The target is a DUF5678 domain-containing protein from the Asgard group of archaea, or possibly one domain of it.

Target sequence: MSVLIKNVKKELYARFKAKAAMKGLKLSEAFEEAMIKWINEDSPQTEEDKERALNNATLRRIRAELIKEHENEWVVISSGKLIGIYTDRERAIKAIRENNLEGKCNIVTPVKPLRRKVSIRYRRKE

Starting nanobody, numbered sequentially along the chain: EVQLVESGGGVVQPGGSLRLSCVASRIDSGYNVMAWYRQTPGNQRDWLATIGVTGTTKYADSVKGRFTVSRDNAKNTVYLQMNSLRPEDTALYYCRDLNYFYWGQGTLVTVSS

A model of the two together, with the target as the first chain:
Amino acid sequence: MSVLIKNVKKELYARFKAKAAMKGLKLSEAFEEAMIKWINEDSPQTEEDKERALNNATLRRIRAELIKEHENEWVVISSGKLIGIYTDRERAIKAIRENNLEGKCNIVTPVKPLRRKVSIRYRRKE
Amino acid sequence: EVQLVESGGGVVQPGGSLRLSCVASRIDSGYNVMAWYRQTPGNQRDWLATIGVTGTTKYADSVKGRFTVSRDNAKNTVYLQMNSLRPEDTALYYCRDLNYFYWGQGTLVTVSS
């Protein structure tokens, strides 16, 4: 889809283009990113949502590497960090208490190859 | 931004022992899950041991019972105690951060008569 936008301040547009280039983005990609951020600006994120996003990003980052030596073992991720790798779910859940993580949003999941759907673990309050 | 520096490598006779150290120079918060690997020329790096934040350990079968991983969080240091060394343990030894997969530069261990 193509659009024409008039009366954009020249210096602002130049700064926008420069930032897109710094990030390695095409101009269209930079506009899409900016529009997405603006549309979502009024949707406040809770601390819980931020913790969940950090944890999910960590899981995506580490999964393929950990599968090499730790497939089917259980990971605990908290505050965006891998806390430990455990032989079973019970030990992983026990580690939540041992690491004083009971009040935080945690991921407790086995390390397995991704399928069509990613396993989603909801927070547990205790 | 994180630097991992291994040390303690050297030349030792078969049956001997060495202790390797890995010092993390990370300034931000917390301790990471750490692992030891080794590499011989022309081969992939082989996983040896992993240590969790609170000290939980796991070992590859090839080194179980001979190698022990430990940590001293006050010194930001992870150790690999290697006992009953064999010529096939000759390799470049690396530590690795399993949160961001940083590598150290490696320390050479040579086991020979």

Every structure and every effect on binding described here is a model's prediction, not a measurement.

The first trial makes two replacements in the binder's CDR3, Tyr100 to Trp and Phe101 to Val. By the model, this variant is less likely to bind than the starting design. Originally, Tyr100 rests against target Arg61, and Phe101 lies on a helical patch formed by target Ile62, Glu65 and Leu66. The variant cannot be placed with confidence, so there are no new contacts to compare. The larger ring at 100 or the smaller side chain at 101 could be responsible. The starting design remains the parent, the best design so far, on which the next trial builds.

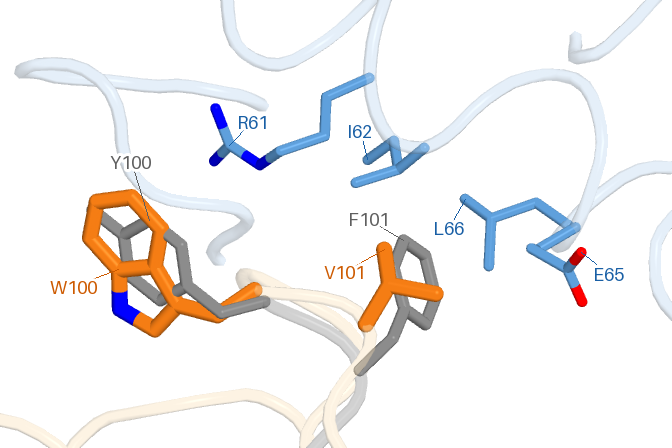
Tyr100 to Trp and Phe101 to Val beside target Arg61, Ile62, Glu65 and Leu66, with old side chains in gray, new ones in orange and target residues in blue. Each close-up shows one of several predicted models, with close polar atoms joined by dashes; a bond that most other predictions lack is treated as absent in the text.

Trial 2 changes Val53 to Ile and Thr56 to Val in CDR2, and the model finds the result more likely to bind. Like the valine before it, Ile53 sits against target Ile83 and pairs with it backbone to backbone, but the longer side chain also reaches target Lys81. Thr56 only grazed target Tyr86, whereas Val56 settles against it. Both replacements plausibly bury more nonpolar surface, though their shares cannot be separated. Both enter the parent.

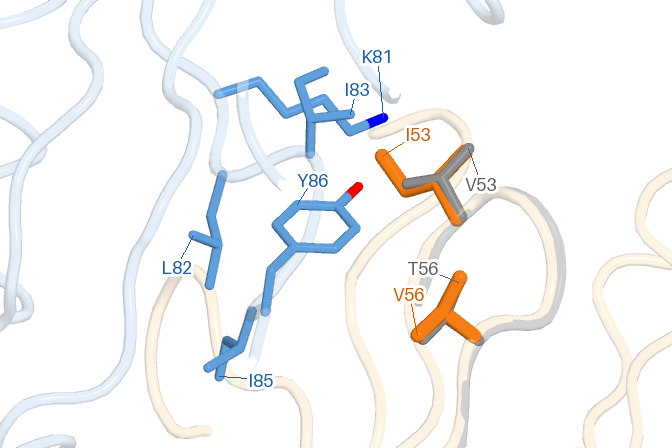
Val53 to Ile and Thr56 to Val, with target Lys81, Ile83 and Tyr86.

Trial 3, Ser29 to Arg in CDR1, leaves the predicted likelihood of binding about the same. The parent's serine has no stable contact with the target, and arginine merely brushes target Lys81. A position this peripheral seems to offer little to a longer side chain. Ser29 stays.

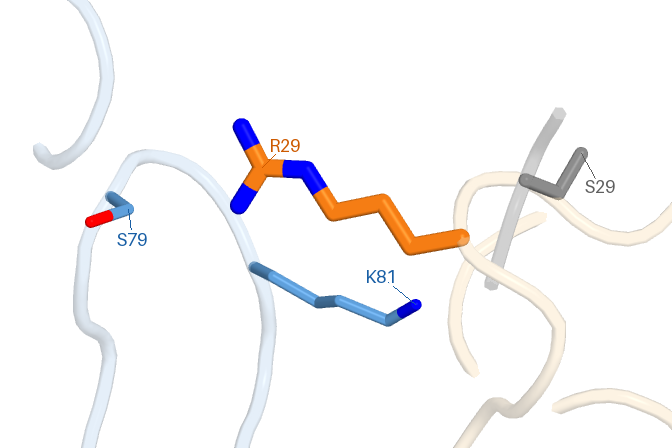
Ser29 to Arg, with target Ser79 and Lys81.

In trial 4, CDR3 Asn99 to Asp makes the binder far less likely to bind, by the model. The binder's Asn99 hydrogen-bonds to target Arg61 through its backbone and to the backbone of target Leu82 through its side chain. With aspartate, no reliable pose emerges. Aspartate is nearly the same shape, but it is charged and cannot donate a hydrogen bond, so the site probably depends on a compact, neutral amide. The parent is unchanged.

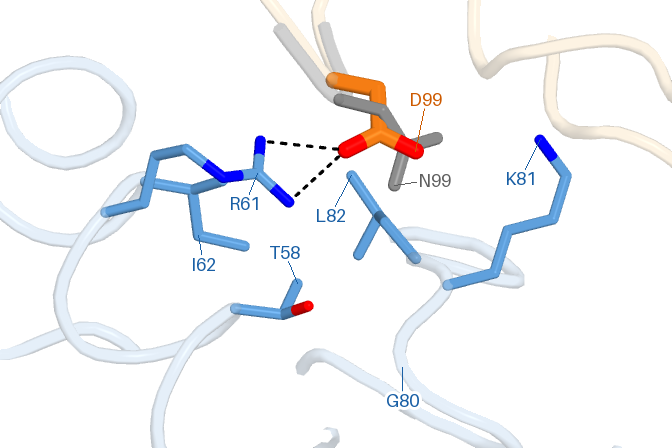
Asn99 to Asp, with nearby target residues including Arg61 and Leu82.

Trial 5 changes CDR3 Phe101 to Gly. The model rates this variant much less likely to bind. The ring that covered target Ile62, Glu65 and Leu66 is gone, and the predicted placement becomes uncertain. Glycine has no side chain to shield that largely hydrophobic patch, and it may also loosen the loop. Phe101 is kept.

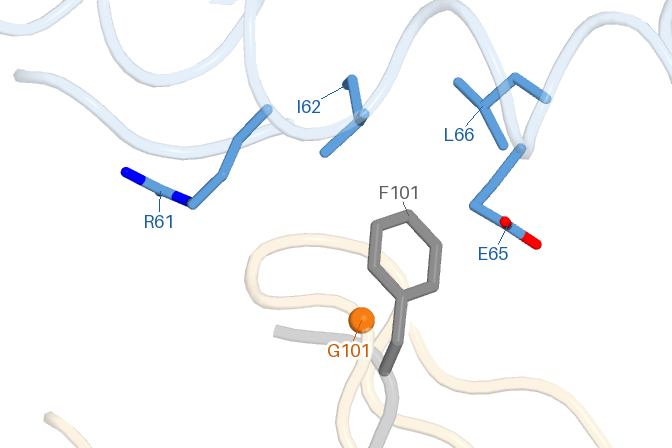
Phe101 to Gly, with target Arg61, Ile62, Glu65 and Leu66.

With Gly52 to Ser in CDR2, trial 6 gives a design that the model considers more likely to bind. Glycine made only glancing contact with target Ile83 and Gly84. Serine fits against Gly84 and hydrogen-bonds to the backbone of target Ile85. Nearby, binder Thr54 gains a hydrogen bond to target Tyr86, while binder Val33 loses contact with Ile83. A small polar side chain appears to suit this stretch of strand, where the target's glycine leaves room to reach the backbone. Ser52 is carried forward.

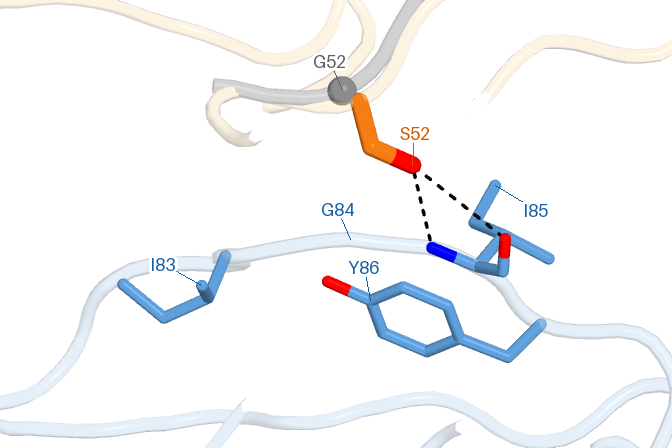
Gly52 to Ser beside target Ile83, Gly84, Ile85 and Tyr86.

Trial 7 tests CDR2 Thr54 to Val, and predicted binding becomes far less likely. Threonine's hydrogen bond to target Tyr86 disappears, and valine lies against the target's Asn99. Binder Ser52 also loses its hold on target Gly84 and Ile85, although binder Val33 regains Ile83. Valine is about the size of threonine but wholly nonpolar, and accommodating it in these polar surroundings may shift the loop off the strand. The parent retains Thr54.

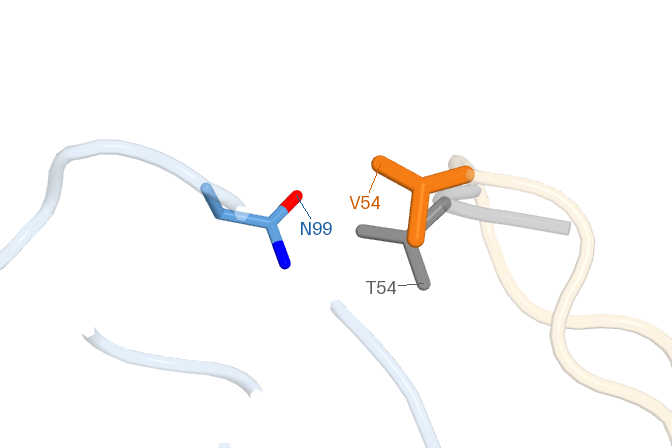
Thr54 to Val near target Asn99, with the old binder laid onto the new pose.

Trial 8 repeats Phe101 to Gly, now in the parent that carries Ser52. Again the variant is much less likely to bind, according to the model. Phenylalanine lay against target Ile62 and Glu65, while glycine keeps no lasting contact. The losses spread: binder Leu98 leaves target Leu66, binder Tyr100 leaves target Arg61, and binder Thr54 no longer bonds to target Tyr86. This suggests that the ring helps seat its neighbors as well as itself, and it stays in the parent.

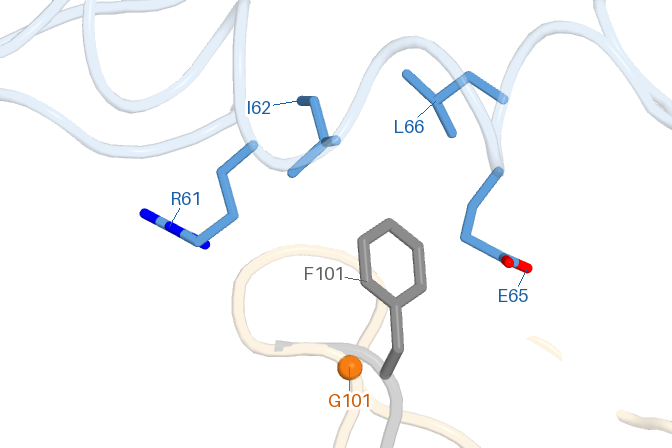
Phe101 to Gly in the Ser52 design, with target Arg61, Ile62, Glu65 and Leu66.

For trial 9, the replacement is binder Asn99 to Trp, which sharply lowers the modelled likelihood of binding. In this parent, the asparagine hydrogen-bonds to target Arg61 through both backbone and side chain. The tryptophan variant has no dependable pose. Its bulky ring probably cannot fit where the small amide does, and the replacement is dropped.

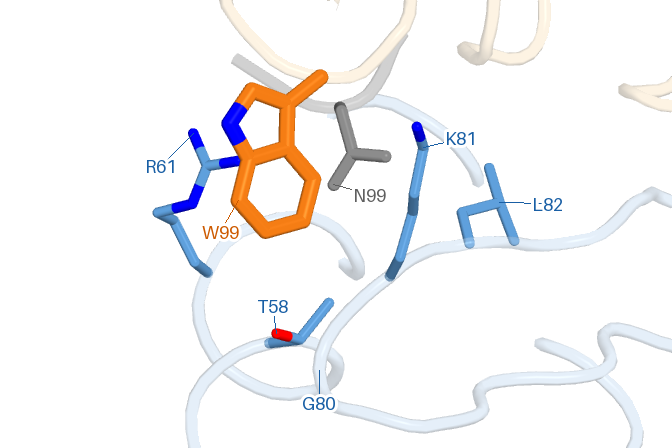
Asn99 to Trp, with target Arg61, Leu82 and their neighbors.

Trial 10 changes CDR3 Tyr100 to Asn. By the model, the design is less likely to bind. Tyrosine lies against target Arg61, but asparagine hardly reaches it. An aromatic ring offers a broad face to arginine's long chain and flat charged tip, which a short amide presumably cannot match. Tyr100 remains.

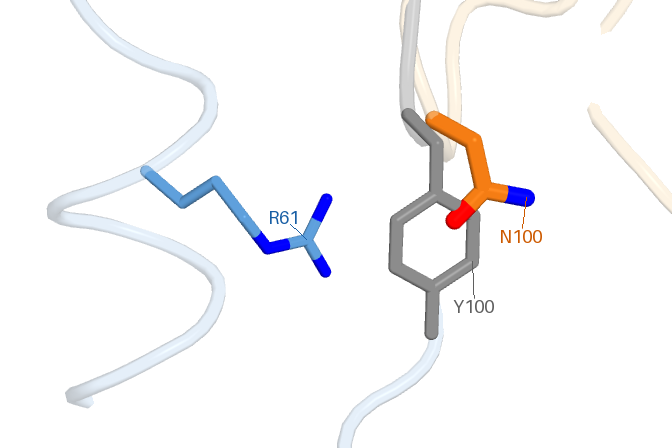
Tyr100 to Asn beside target Arg61.

In trial 11, Thr50 to Leu in CDR2 makes binding more likely in the model. Threonine touched target His70 and formed a hydrogen bond with it; leucine gives that up and rests on target Ile85. Other contacts appear too, with binder Ser52 and Lys58 against target Tyr86 and binder Thr54 against target Asn99. A hydrophobic partner for Ile85, with closer seating of the loop, seems to be worth more than the lost hydrogen bond. Leu50 joins the parent.

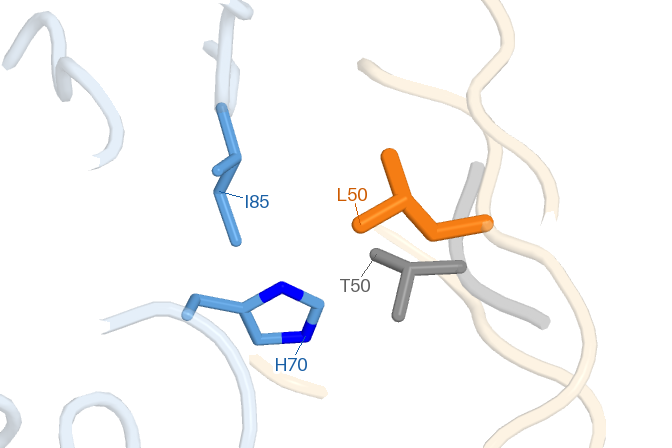
Thr50 to Leu, with target His70 and Ile85.

Trial 12 combines Ile53 to Phe in CDR2 with Tyr100 to Phe in CDR3. The pair leaves the binder far less likely to bind, by the model. Phe100 still meets target Arg61, but Phe53 keeps none of isoleucine's contacts with target Lys81 and Ile83, including the backbone pairing. Binder Tyr31 and Asn32 lose their hydrogen bonds to Lys81, with Tyr31 now touching Ile83, and binder Ser52 comes away from target Gly84. The pattern points to a poor fit for the ring at 53, although the trial does not isolate it. Neither replacement is kept.

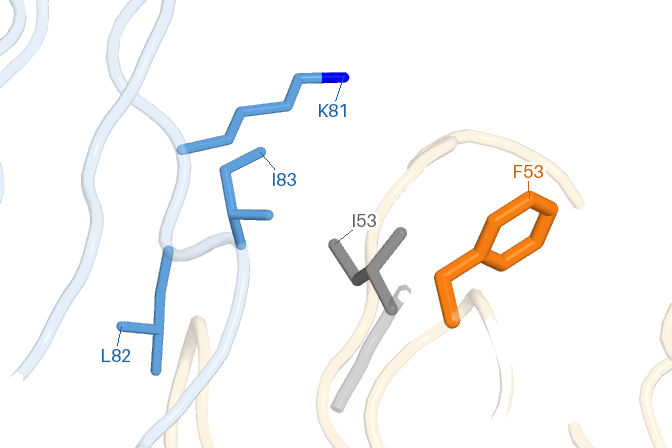
Ile53 to Phe, with target Lys81, Leu82 and Ile83.

Trial 13 pairs Ile53 to Gly with CDR3 Leu98 to Phe, and the model judges binding much less likely. In the parent, Ile53 holds target Lys81 and Ile83, and Leu98 touches target Leu66. The variant yields no trustworthy pose. Glycine removes nonpolar surface at the strand while phenylalanine adds bulk at the helix, and either could upset the fit. The parent stands.

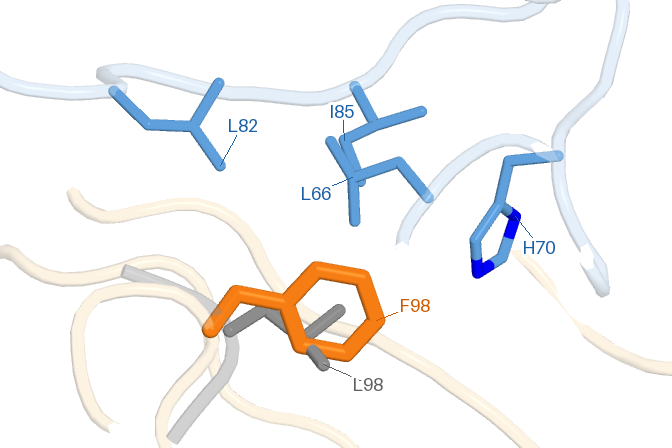
Leu98 to Phe near target Leu66, His70, Leu82 and Ile85, with the variant laid onto the earlier design's pose.

Trial 14 makes the replacements Ser52 to Asn and Leu98 to Phe. This design is far less likely to bind, by the model. Asn52 preserves serine's contacts with target Gly84 and Tyr86 and its bond to the Ile85 backbone. Phe98 still touches target Leu66, and both new side chains also lie against Ile85. However, binder Arg96 no longer lies against target Glu65, and binder Asn99 trades its bond to the target Leu82 backbone for one to Arg61. The larger residue at 98 may be displacing CDR3, so added contacts need not mean a better fit. Both replacements are discarded.

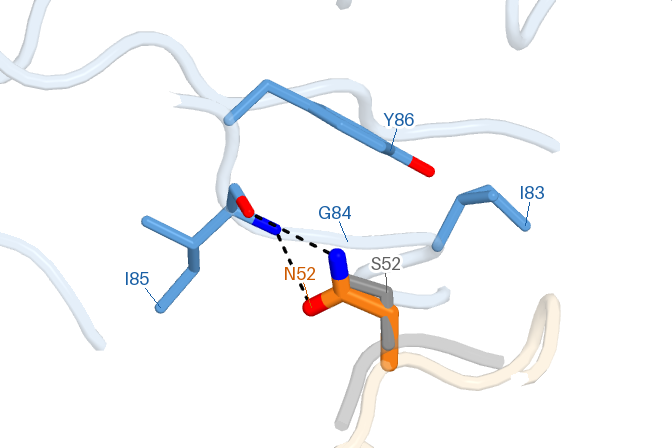
Ser52 to Asn beside target Ile83, Gly84, Ile85 and Tyr86.

Trial 15 changes Thr54 to Gly, and the model finds the variant more likely to bind. Threonine hydrogen-bonded to target Tyr86 and pressed against target Asn99; glycine only skims Asn99. These contacts do not explain the gain. Glycine may relieve crowding or let CDR2 turn more easily, and the result suggests that valine's problem in trial 7 went beyond the missing hydrogen bond. Gly54 enters the parent.

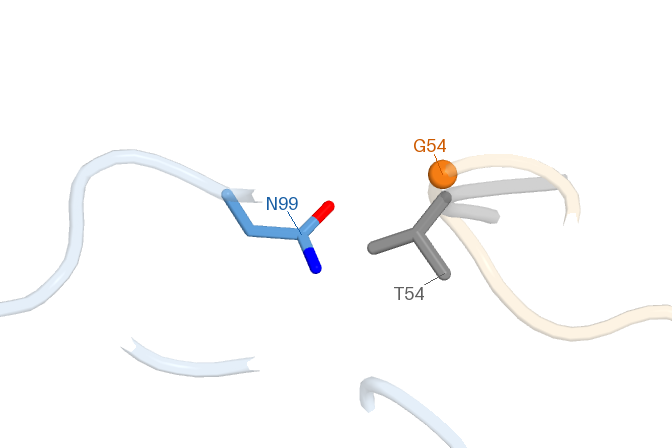
Thr54 to Gly near target Asn99, with the old binder laid onto the new pose.

In trial 16, binder Asn99 to Lys gives a design much less likely to bind, as modelled. The parent's asparagine links target Arg61 and the Leu82 backbone, whereas the lysine variant finds no convincing placement. Lysine can donate hydrogen bonds, but it is long and brings a positive charge near Arg61. Together with aspartate and tryptophan, it suggests that size and neutrality both matter here. Asn99 stays.

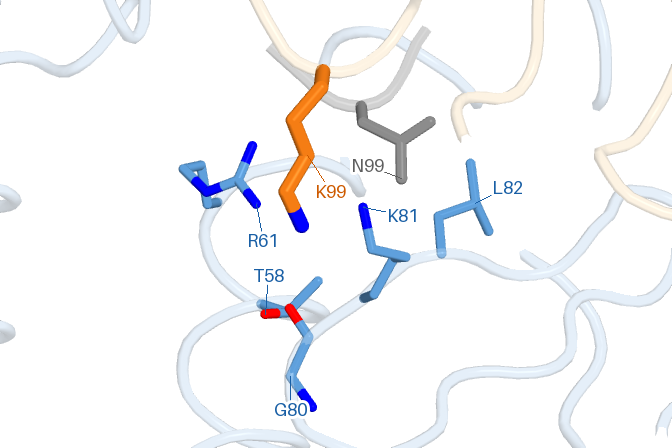
Asn99 to Lys near target Arg61 and Leu82, with the variant laid onto the earlier design's pose.

Trial 17 combines Tyr31 to Asn in CDR1 with Ser52 to Asn. By the model, the variant is about as likely to bind as the parent. Residue 31 bonds to target Lys81 through its own backbone, which asparagine does as tyrosine did. Asn52 retains serine's contacts along target Gly84 to Tyr86 and adds some contact with Ile85. Its apparent tolerance here makes Phe98 the likelier cause of the loss in trial 14. The parent is retained.

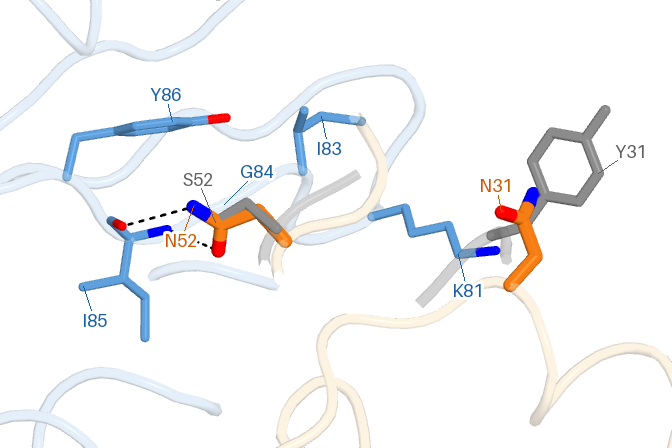
Tyr31 to Asn and Ser52 to Asn, with target Lys81 and Ile83 through Tyr86.

The best design overall comes from trial 15 and carries Thr50 to Leu, Gly52 to Ser, Val53 to Ile, Thr54 to Gly and Thr56 to Val, all in CDR2. The model places it confidently and rates it far more likely to bind than the starting nanobody.

Its sequence is: EVQLVESGGGVVQPGGSLRLSCVASRIDSGYNVMAWYRQTPGNQRDWLALISIGGVTKYADSVKGRFTVSRDNAKNTVYLQMNSLRPEDTALYYCRDLNYFYWGQGTLVTVSS

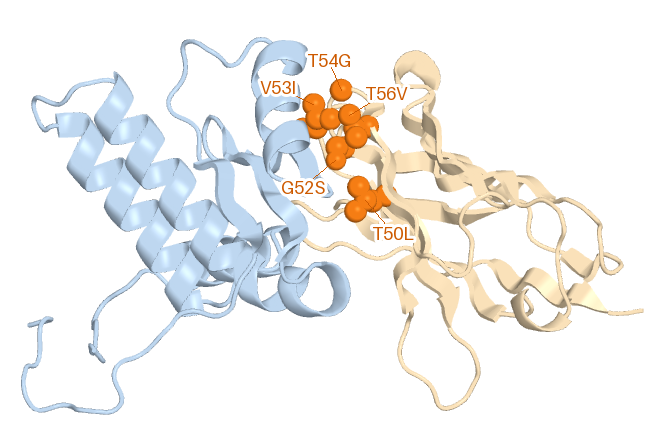
The whole final complex, with the target in pale blue, the binder in pale orange and side chains that differ from the start as orange spheres.

Along the target strand from Lys81 to Tyr86, the predictions favor backbone hydrogen bonds supported by medium-sized aliphatic side chains: binder Leu50 on Ile85, Ile53 on Lys81 and Ile83, and Val56 on Tyr86. Binder position 52 suits a small polar residue that can reach the Ile85 backbone, and position 54 does best with glycine. On the helical face, they favor aromatic rings, with binder Tyr100 against target Arg61 and Phe101 over Ile62, Glu65 and Leu66, while the neutral amide of binder Asn99 ties this region to the strand.

Other binder contacts persist without having been tested: Val33 with target Leu82, framework Trp47 with target Glu69 and His70, and the salt bridges from Lys58 to target Glu73 and Arg96 to target Glu65. The side chains at binder positions 29 and 31 appear to matter little. The predictions argue against charge or bulk at binder position 99, valine at 54, and removing the rings at 100 or 101. On the weaker evidence of paired replacements, they also disfavor phenylalanine at 53 or 98 and glycine at 53.